# Fitting an antibody to the surface of TusB

How do you grip a surface that is greasy and charged in close succession? On TusB, a sulfurtransferase complex subunit from Shewanella, our site mixes leucines, isoleucines and a phenylalanine with lysines, an arginine, acids and exposed backbone. A binder has to cover the nonpolar parts without stranding the polar groups beside them.

The target sequence: MILHLIKDTPANSSALNTCLRYARKQTDSILLSGNAVNCLLQAEVLAHLADYKIYVSQEDVAARGLTRFLKQIEQVNYSEFVALSLKYDKVISW

The starting antibody Fv: VH: EVHLLESGGNLVQPGGSLRLSCAASGFTLNLLYISWVRQAPGKGLEWVSGVLFVFNNIDYADAVKGRFTITRDNSKNTLYLQMNSLRAEDTAIYYCAKDDGLVEDESNYSWGQGTLVTVSS VL: DIQMTQSPSSLSASVGDRVTITCQASQDIGDWLAWYQQKPGKAPELRIYDADNLETGVPSRFSGSGSGTDFTFTISSLQPEDIATYYCQQEKHPPWTFGPGTKVDIK

This is the structural model for those sequences.
């Protein structure tokens, strides 16, 4: 079980696309942070994330004014991220 | 506007199984959270399970974990609740309810009319 | 899991009275709290979201307040159509737990 960390959008980096080639939909999760939280606003990118379990950084969502818009997705702060990461065998930053 | 229609409620024996359906119509692809909420006769509301549609964010209440499974058919916009090892305390009206992720439409909230599940010898 | 409690479990009041219901969360949920009204034989209906925002079409006699762990739902002048059971629900972390409900009746 792997927690995958993504900080950039597909427009700025190949990180998300590369991550999705390796991420397993049934066991892995994706944490969106930084500018990558904006991926959830774009239908094309949202479709690529289909069937993955997703989390977002609370601080990065708040900094971009998206807290209420993304309220359906669990927003994790730093301490919650640490607790979340302990549930996985590895944490991979892309 | 999203419309929700539950079906599949029935009389079933303890230990039995049942599958409920929640058909969603009228929505566009959005961040859509759909929940199952139940209400036993004369009792309060109890959240049972939910999913962030079309993602794999699936959550269960402790009382049903391991016995109930959400599945979905994205091509039919339908959510299923597979209920196994049913017990008398699972007797309730089961509602599906939705919450859209749009800030302007945070009031875009609706419940279906419910489907009755009775678990009785 | 976040446990929700409500007080009182039931109340009776006269038409025109001010009615106050409280809800407490077992941990800080910010303002991520909803209030639902359920009339007998009907599905619940949202009345207040994000602790203090009225749902569209809800009469102004309804209001909500609070943040953190303590929340209040108020009907400023009780009307006959307000006979219902009222539930709070936290929306901070799954499972999205409901309070046990408060039954409101007319004397």
């Amino acid at each position: 079980m792997i927690l995958h960390l993504i900080k950039d959008t597909p427009a700025n980096s190949s990180a998300l696309n590369t991550c999705l080639r390796y991420a397993r939909k049934q066991t892995d999760s994706i944490l969106l942070s930084g500018n990558a939280v904006n991926c959830l606003l774009q239908a094309e990118v949202l479709a690529h994330l289909a069937d993955y379990k997703i989390y977002v950084s609370q601080e990065d969502v708040a900094a971009r004014g998206l807290t209420r818009f993304l309220k359906q997705i669990e927003q994790v702060n730093y301490s919650e991220f640490v607790a979340l990461s302990l549930k996985y065998d590895k944490v991979i930053s892309w | 506007e999203v419309h929700l229609l539950e079906s599949g409620g029935n009389l079933v024996q303890p230990g039995g199984s049942l599958r409920l359906s929640c058909a969603a119509s009228g929505f566009t692809l959005n961040l859509l959270y759909i929940s199952w909420v139940r209400q036993a006769p004369g009792k309060g509301l109890e959240w049972v399970s939910g999913v962030l549609f079309v993602f794999n964010n699936i959550d269960y209440a402790d009382a049903v974990k391991g016995r109930f499974t959400i599945t979905r058919d994205n091509s039919k916009n339908t959510l299923y609740l597979q209920m196994n090892s049913l017990r008398a305390e699972d007797t309730a009206i089961y509602y599906c309810a939705k919450d859209d992720g749009l800030v302007e439409d945070e009031s875009n909230y609706s419940w279906g009319q419910g489907t009755l599940v009775t678990v009785s010898s | 899991d976040i446990q929700m409690t409500q007080s009182p479990s039931s109340l009776s009041a006269s038409v025109g009275d001010r009615v106050t219901i409280t809800c407490q969360a077992s941990q800080d949920i910010g303002d991520w709290l909803a209030w639902y009204q359920q009339k007998p034989g009907k599905a619940p209906e949202l009345r207040i979201y994000d602790a203090d925002n009225l749902e569209t079409g809800v009469p102004s006699r309804f209001s909500g307040s609070g943040s953190g762990t303590d929340f209040t739902f108020t009907i400023s002048s009780l009307q006959p159509e307000d006979i219902a059971t009222y539930y709070c629900q936290q929306e901070k972390h799954p499972p999205w737990t409901f309070g046990p409900g408060t039954k409101v009746d007319i004397k």

Numbering runs sequentially along each chain, not by an antibody scheme. Antibody residues are marked heavy-chain or light-chain, and all others belong to the target. Nothing here is measured: every structure and outcome is a computed prediction. Each design is built on and compared with the reference, the best design so far, beginning with the starting antibody.

Design 1. Heavy-chain Phe55, in CDR-H2, rests on the target's Leu46, Leu49 and Ile54, while light-chain His93 hydrogen-bonds to Glu80. Phenylalanine 55 to histidine with histidine 93 to leucine: predicted binding deteriorates sharply. No reliable complex emerges. Putting a polar ring among leucines and removing a hydrogen-bonding group could each be costly.

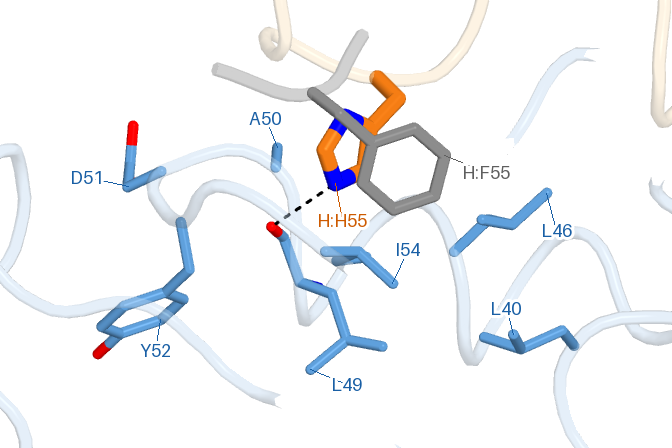
Heavy-chain phenylalanine 55 to histidine near target Leu46, Leu49 and Ile54, with the old side chain gray, the new one orange and target residues blue. In every panel, a dashed line is a polar contact in that particular model; the discussion ignores those that don't recur across predictions.

Design 2. Heavy-chain Leu31, in CDR-H1, contacts Leu46 and Ile73, and heavy-chain Asp100 grazes Gln72. When leucine 31 to tyrosine and aspartate 100 to asparagine are introduced, predicted binding is essentially unchanged. The tyrosine keeps only Leu46, and the asparagine makes a backbone hydrogen bond with Gln72. Hydrogen bonds to Lys25 and Glu80 disappear elsewhere, so gains and losses may cancel.

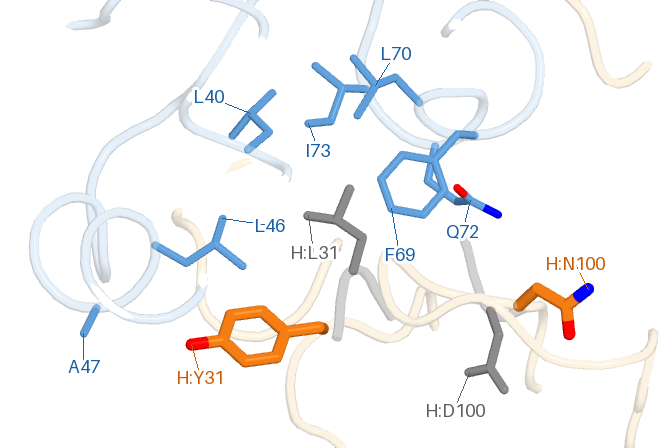
Heavy-chain leucine 31 to tyrosine and aspartate 100 to asparagine, with target Leu46, Gln72 and Ile73.

Design 3. Heavy-chain Asp100, in CDR-H3, only skims Gln72. Swap in aspartate 100 to asparagine alone and the antibody is expected to bind just like the reference. The asparagine finds no lasting contact, which suggests this charge matters little.

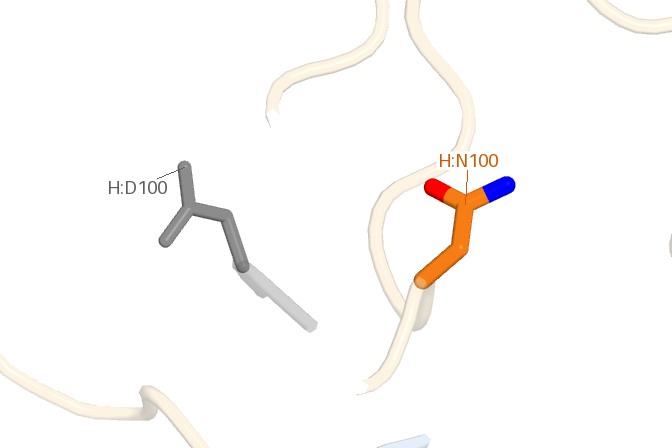
Heavy-chain aspartate 100 to asparagine, with the old binder overlaid on the new pose and no target residue close enough to draw.

Design 4. Heavy-chain Tyr33 leans on Gln72, while heavy-chain Glu104 has no stable partner. If tyrosine 33 to phenylalanine and glutamate 104 to proline are applied, modelled binding drops steeply. The complex cannot be placed with confidence, and either the missing hydroxyl or a stiffened CDR-H3 might be responsible.

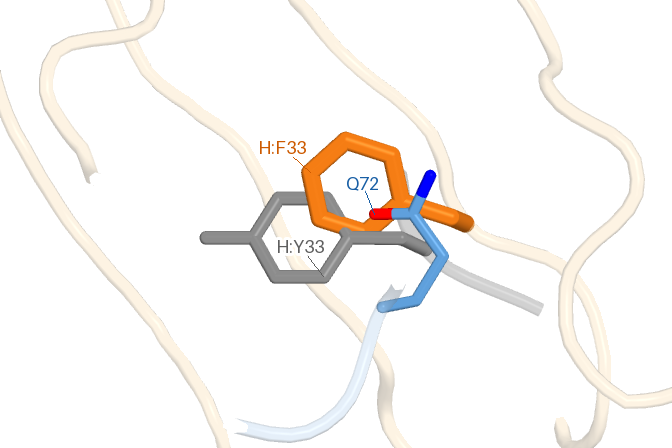
Heavy-chain tyrosine 33 to phenylalanine beside target Gln72.

Design 5. Heavy-chain Asn56 lies along Asp51, Tyr52 and Lys53, hydrogen-bonding to the backbones of Lys25 and Tyr52; heavy-chain Asp100 brushes Gln72. Asparagine 56 to glycine with aspartate 100 to asparagine is predicted to strongly disfavor complex formation. No dependable pose remains. Since the second mutation is neutral alone, suspicion falls on the glycine, which removes a side chain and probably loosens CDR-H2.

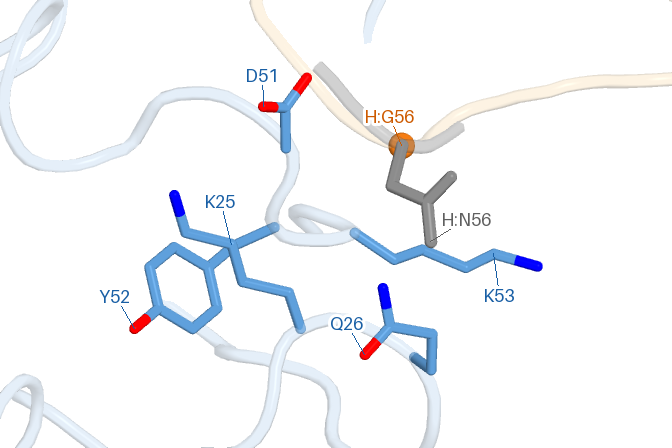
Heavy-chain asparagine 56 to glycine, with target Lys25, Asp51, Tyr52 and Lys53.

Design 6. In CDR-L3, light-chain Glu91 and Lys92 make glancing contact with Lys71 and Gln58, respectively. Glutamate 91 to tyrosine with lysine 92 to threonine: computed binding deteriorates. The pose is uncertain. Losing an acid near Lys71 could hurt, but such faint contacts explain little.

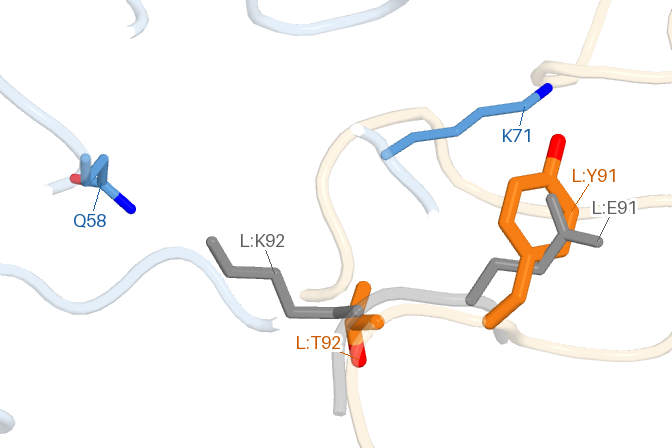
Light-chain glutamate 91 to tyrosine and lysine 92 to threonine, with target Gln58 and Lys71.

Design 7. Heavy-chain Phe55 covers Leu46, Leu49 and Ile54, and light-chain Tyr49, a framework residue, lies against Arg68. When phenylalanine 55 to tyrosine and tyrosine 49 to valine are introduced, predicted binding is greatly weakened. There is no trustworthy pose. The added hydroxyl may suit the nonpolar patch poorly, or valine may be too small to cover the arginine.

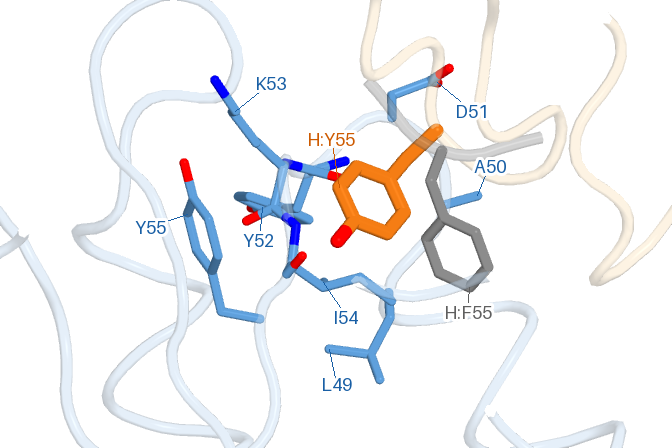
Heavy-chain phenylalanine 55 to tyrosine, overlaid on the earlier pose, with target Leu49 through Tyr55.

Design 8. Heavy-chain Leu31 touches Leu46 and Ile73. Swap in leucine 31 to tyrosine by itself and predicted binding matches the reference. The ring contacts Leu46 but gives up Ile73, so in this pose its extra size seems to buy nothing.

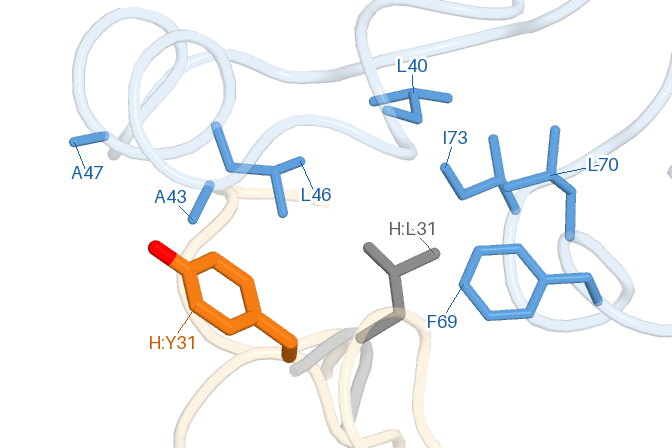
Heavy-chain leucine 31 to tyrosine among target Leu40, Leu46, Phe69, Leu70 and Ile73.

Design 9. Neither heavy-chain Glu104 nor light-chain Trp96 makes consistent contact with the target. If glutamate 104 to proline and tryptophan 96 to tyrosine are applied, modelled binding goes up, and this becomes the reference. The proline settles against Phe69, and the tyrosine just reaches Lys71 and Gln72. Heavy-chain Phe55 adds Leu40 and Ala50, although heavy-chain Leu31 and Asn56 shed contacts. Proline's nonpolar ring plausibly suits Phe69, but the two mutations share the credit.

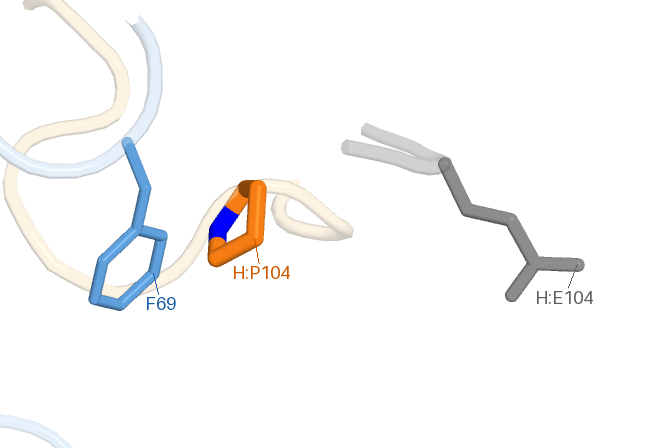
Heavy-chain glutamate 104 to proline beside target Phe69, with the old binder overlaid on the new pose.

Design 10. Heavy-chain Leu31 now only brushes Leu46, and light-chain Glu91 forms a salt bridge with Lys71. Leucine 31 to tyrosine with glutamate 91 to aspartate is predicted to disfavor complex formation. The tyrosine meets Leu46 and the salt bridge survives, so the contacts do not explain the loss. The shorter acid may reach the lysine less comfortably.

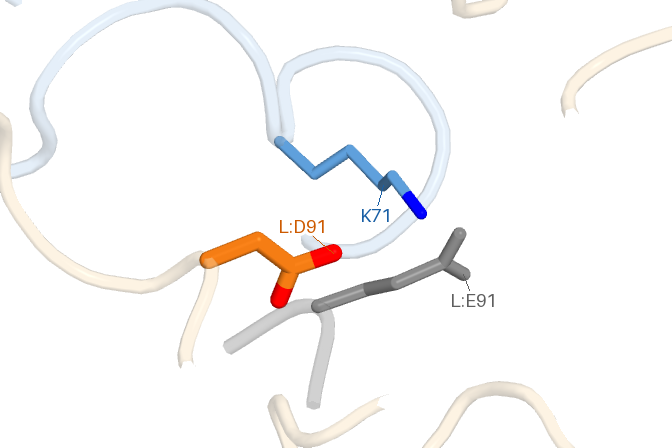
Light-chain glutamate 91 to aspartate beside target Lys71.

Design 11. Heavy-chain Gly101 sits at the fringe of Phe69 and Gln72. Glycine 101 to threonine: predicted binding holds steady. Threonine presses on both and hydrogen-bonds to the Phe69 backbone, but heavy-chain Pro104 loses Phe69 and heavy-chain Phe55 loses Leu40. This looks like an even trade, and the mutation is not kept.

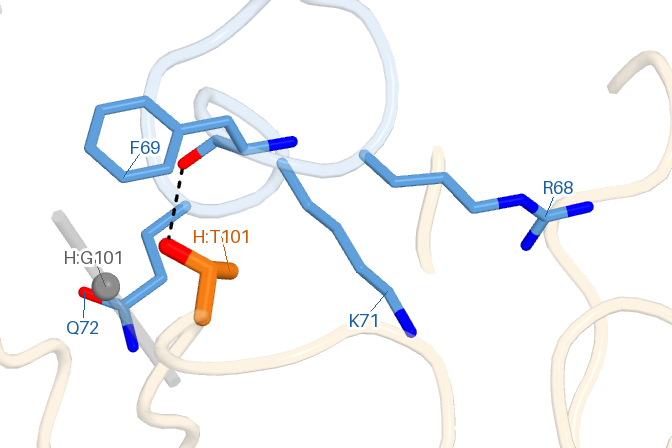
Heavy-chain glycine 101 to threonine near target Arg68, Phe69, Lys71 and Gln72, with the old binder overlaid on the new pose.

Design 12. Heavy-chain Tyr33 rests on Gln72, while light-chain Pro94 has no firm contact in this reference. When tyrosine 33 to phenylalanine and proline 94 to asparagine are introduced, computed binding is weakened. The ring still touches Gln72, the asparagine finds no partner, and heavy-chain Asn56 loses Lys53. Both designs lacking this hydroxyl fare worse, hinting that it matters, though neither isolates it.

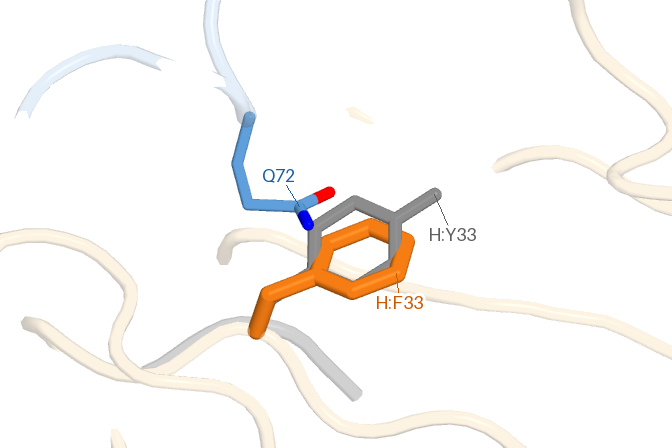
Heavy-chain tyrosine 33 to phenylalanine next to target Gln72.

Design 13. Heavy-chain Asn57 lies against Lys53 and Ile54 and hydrogen-bonds to the Ile54 backbone; light-chain Asp31 pairs with Arg68. Swap in asparagine 57 to lysine and aspartate 31 to tyrosine, and the antibody is predicted to be a much weaker binder. No convincing pose is found. Placing a positive charge beside Lys53 and removing a salt bridge could both contribute.

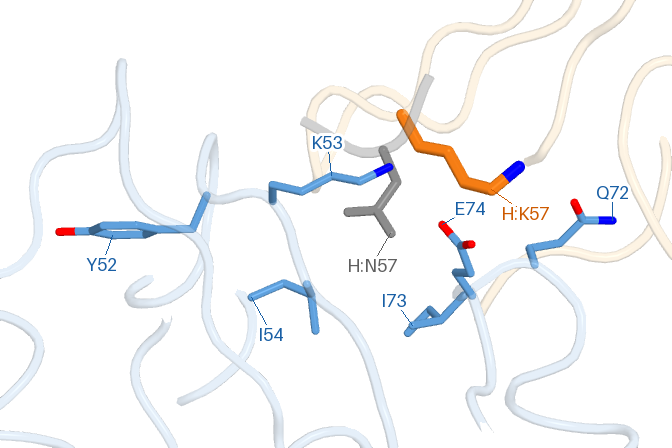
Heavy-chain asparagine 57 to lysine, with target Lys53, Ile54 and Gln72.

Design 14. Heavy-chain Asn57 holds the strand at Lys53 and Ile54, while heavy-chain Asp100 has no regular partner. If asparagine 57 to lysine and aspartate 100 to asparagine are applied, modelled binding goes down. The lysine leaves the strand to hydrogen-bond with Gln72, and heavy-chain Leu52 and Phe55 lose nonpolar contacts. Given the earlier neutrality of the other mutation, lysine is the likelier cause.

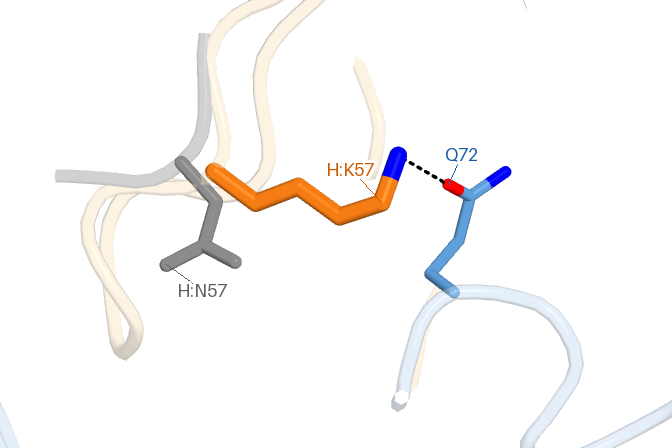
Heavy-chain asparagine 57 to lysine beside target Gln72, with the old binder overlaid on the new pose.

Design 15. Heavy-chain Asp99 makes a salt bridge with Lys71 and a hydrogen bond with Gln72, and light-chain Asp50 pairs with Arg68. Aspartate 99 to glutamate with aspartate 50 to asparagine is predicted to heavily disfavor complex formation. The pose becomes unreliable. The longer acid may crowd its site, or Arg68 may miss its countercharge.

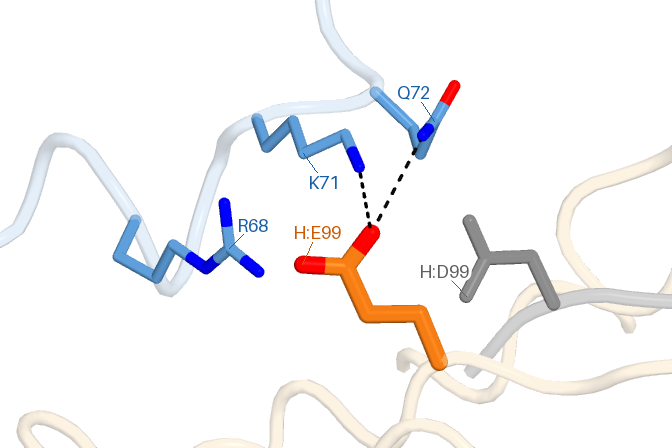
Heavy-chain aspartate 99 to glutamate, with target Arg68, Lys71 and Gln72.

Design 16. Heavy-chain Phe55 now spans Leu40, Leu46, Leu49, Ala50, Ile54 and Ile73, and heavy-chain Leu102 touches Phe69. Phenylalanine 55 to serine with leucine 102 to proline: predicted binding deteriorates. The antibody shifts, with proline still on Phe69 but serine reaching only Ala50. A new salt bridge from heavy-chain Asp59 to Lys53 apparently cannot repay the lost hydrophobic cover.

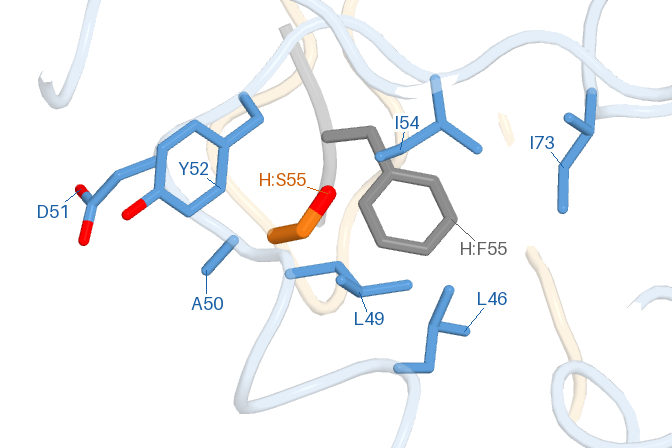
Heavy-chain phenylalanine 55 to serine among target Leu46, Leu49, Ala50, Ile54 and Ile73.

Design 17. Heavy-chain Asp99 engages Lys71 and Gln72, and heavy-chain Leu102 lies on Phe69. When aspartate 99 to asparagine and leucine 102 to aspartate are introduced, predicted binding is improved, giving a new reference. The asparagine gives up the salt bridge, while the new aspartate moves against Arg68 and forms a backbone-to-backbone hydrogen bond with it. Heavy-chain Leu31 picks up Gln72, though heavy-chain Tyr33 and Phe55 lose contacts. Relocating the negative charge toward the arginine may seat CDR-H3 better, but neither mutation is tested alone.

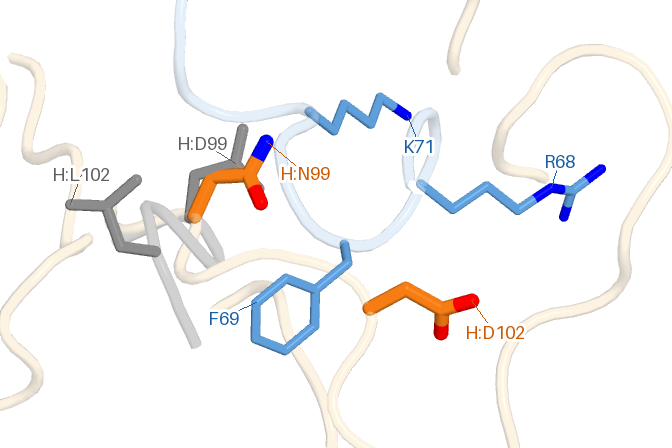
Heavy-chain aspartate 99 to asparagine and leucine 102 to aspartate near target Arg68, Phe69 and Lys71, with the old binder overlaid on the new pose.

Design 18. Heavy-chain Leu31 now contacts Gln72 and Ile73, with a backbone hydrogen bond to the former. Swap in leucine 31 to tyrosine and the antibody ends up a stronger predicted binder, so the mutation is kept. The ring nestles among Leu46, Phe69, Leu70, Gln72 and Ile73, and the tyrosine hydrogen-bonds to the Leu40 backbone, although heavy-chain Asp102 loses its backbone bond to Arg68. The same mutation is neutral in the starting antibody and part of a losing pair in design 10, so the recent CDR-H3 changes probably position it to use this pocket.

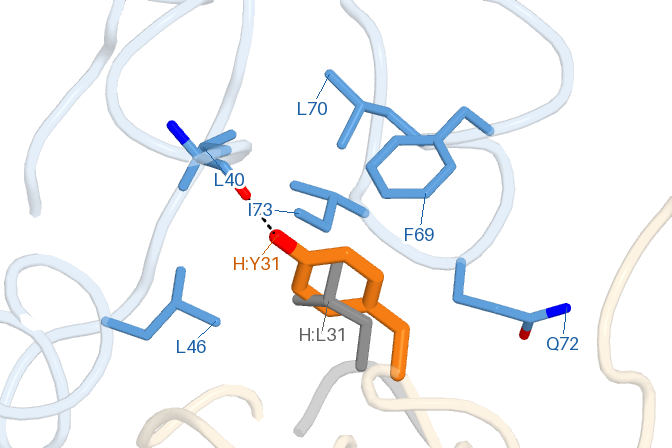
Heavy-chain leucine 31 to tyrosine among target Leu40, Leu46, Phe69, Leu70, Gln72 and Ile73.

Design 18 is the best overall, with a confidently modelled interface and far better predicted binding than the start. It carries heavy-chain Tyr31, Asn99, Asp102 and Pro104, plus light-chain Tyr96.

The final sequence: VH: EVHLLESGGNLVQPGGSLRLSCAASGFTLNYLYISWVRQAPGKGLEWVSGVLFVFNNIDYADAVKGRFTITRDNSKNTLYLQMNSLRAEDTAIYYCAKNDGDVPDESNYSWGQGTLVTVSS VL: DIQMTQSPSSLSASVGDRVTITCQASQDIGDWLAWYQQKPGKAPELRIYDADNLETGVPSRFSGSGSGTDFTFTISSLQPEDIATYYCQQEKHPPYTFGPGTKVDIK

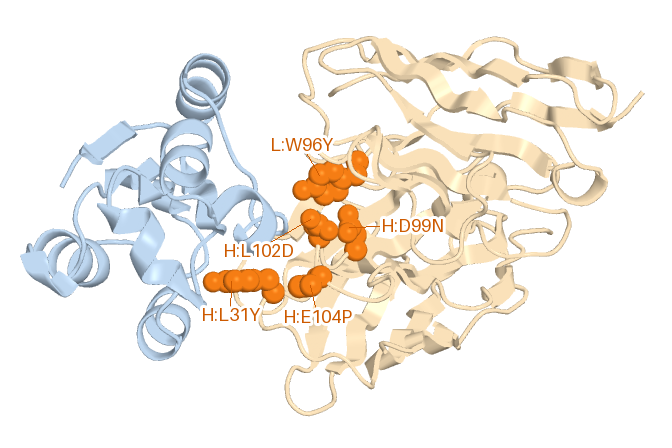
The final complex, with the target pale blue, the binder pale orange and side chains that differ from the start as orange spheres.

So what does TusB want? The predictions favor aromatic cover for its hydrophobic patch: heavy-chain Phe55 over Leu40, Leu46, Leu49, Ile54 and Ile73, and heavy-chain Tyr31 beside it once the neighboring loop allows. Along the target's Tyr52 to Ile54, they favor small, neutral hydrogen-bonders, heavy-chain Asn56 and Asn57. Heavy-chain Tyr33 and Leu52 cover Gln72.

Around that core, the models favor complementary charges. Light-chain Asp50 and Glu91 serve the basic Arg68 and Lys71, heavy-chain Asp59 pairs with Lys53, and light-chain Lys92 and His93 meet Glu80. In CDR-H3, the preferred combination is a neutral amide at heavy-chain 99, an acid at 102 and proline at 104.

The predictions argue against a smaller or more polar residue at heavy-chain 55, glycine at 56, lysine at 57, phenylalanine at 33, and disturbing the light-chain acids that face Arg68 and Lys71. All these warnings come from paired mutations, so the blame at any single position remains an inference.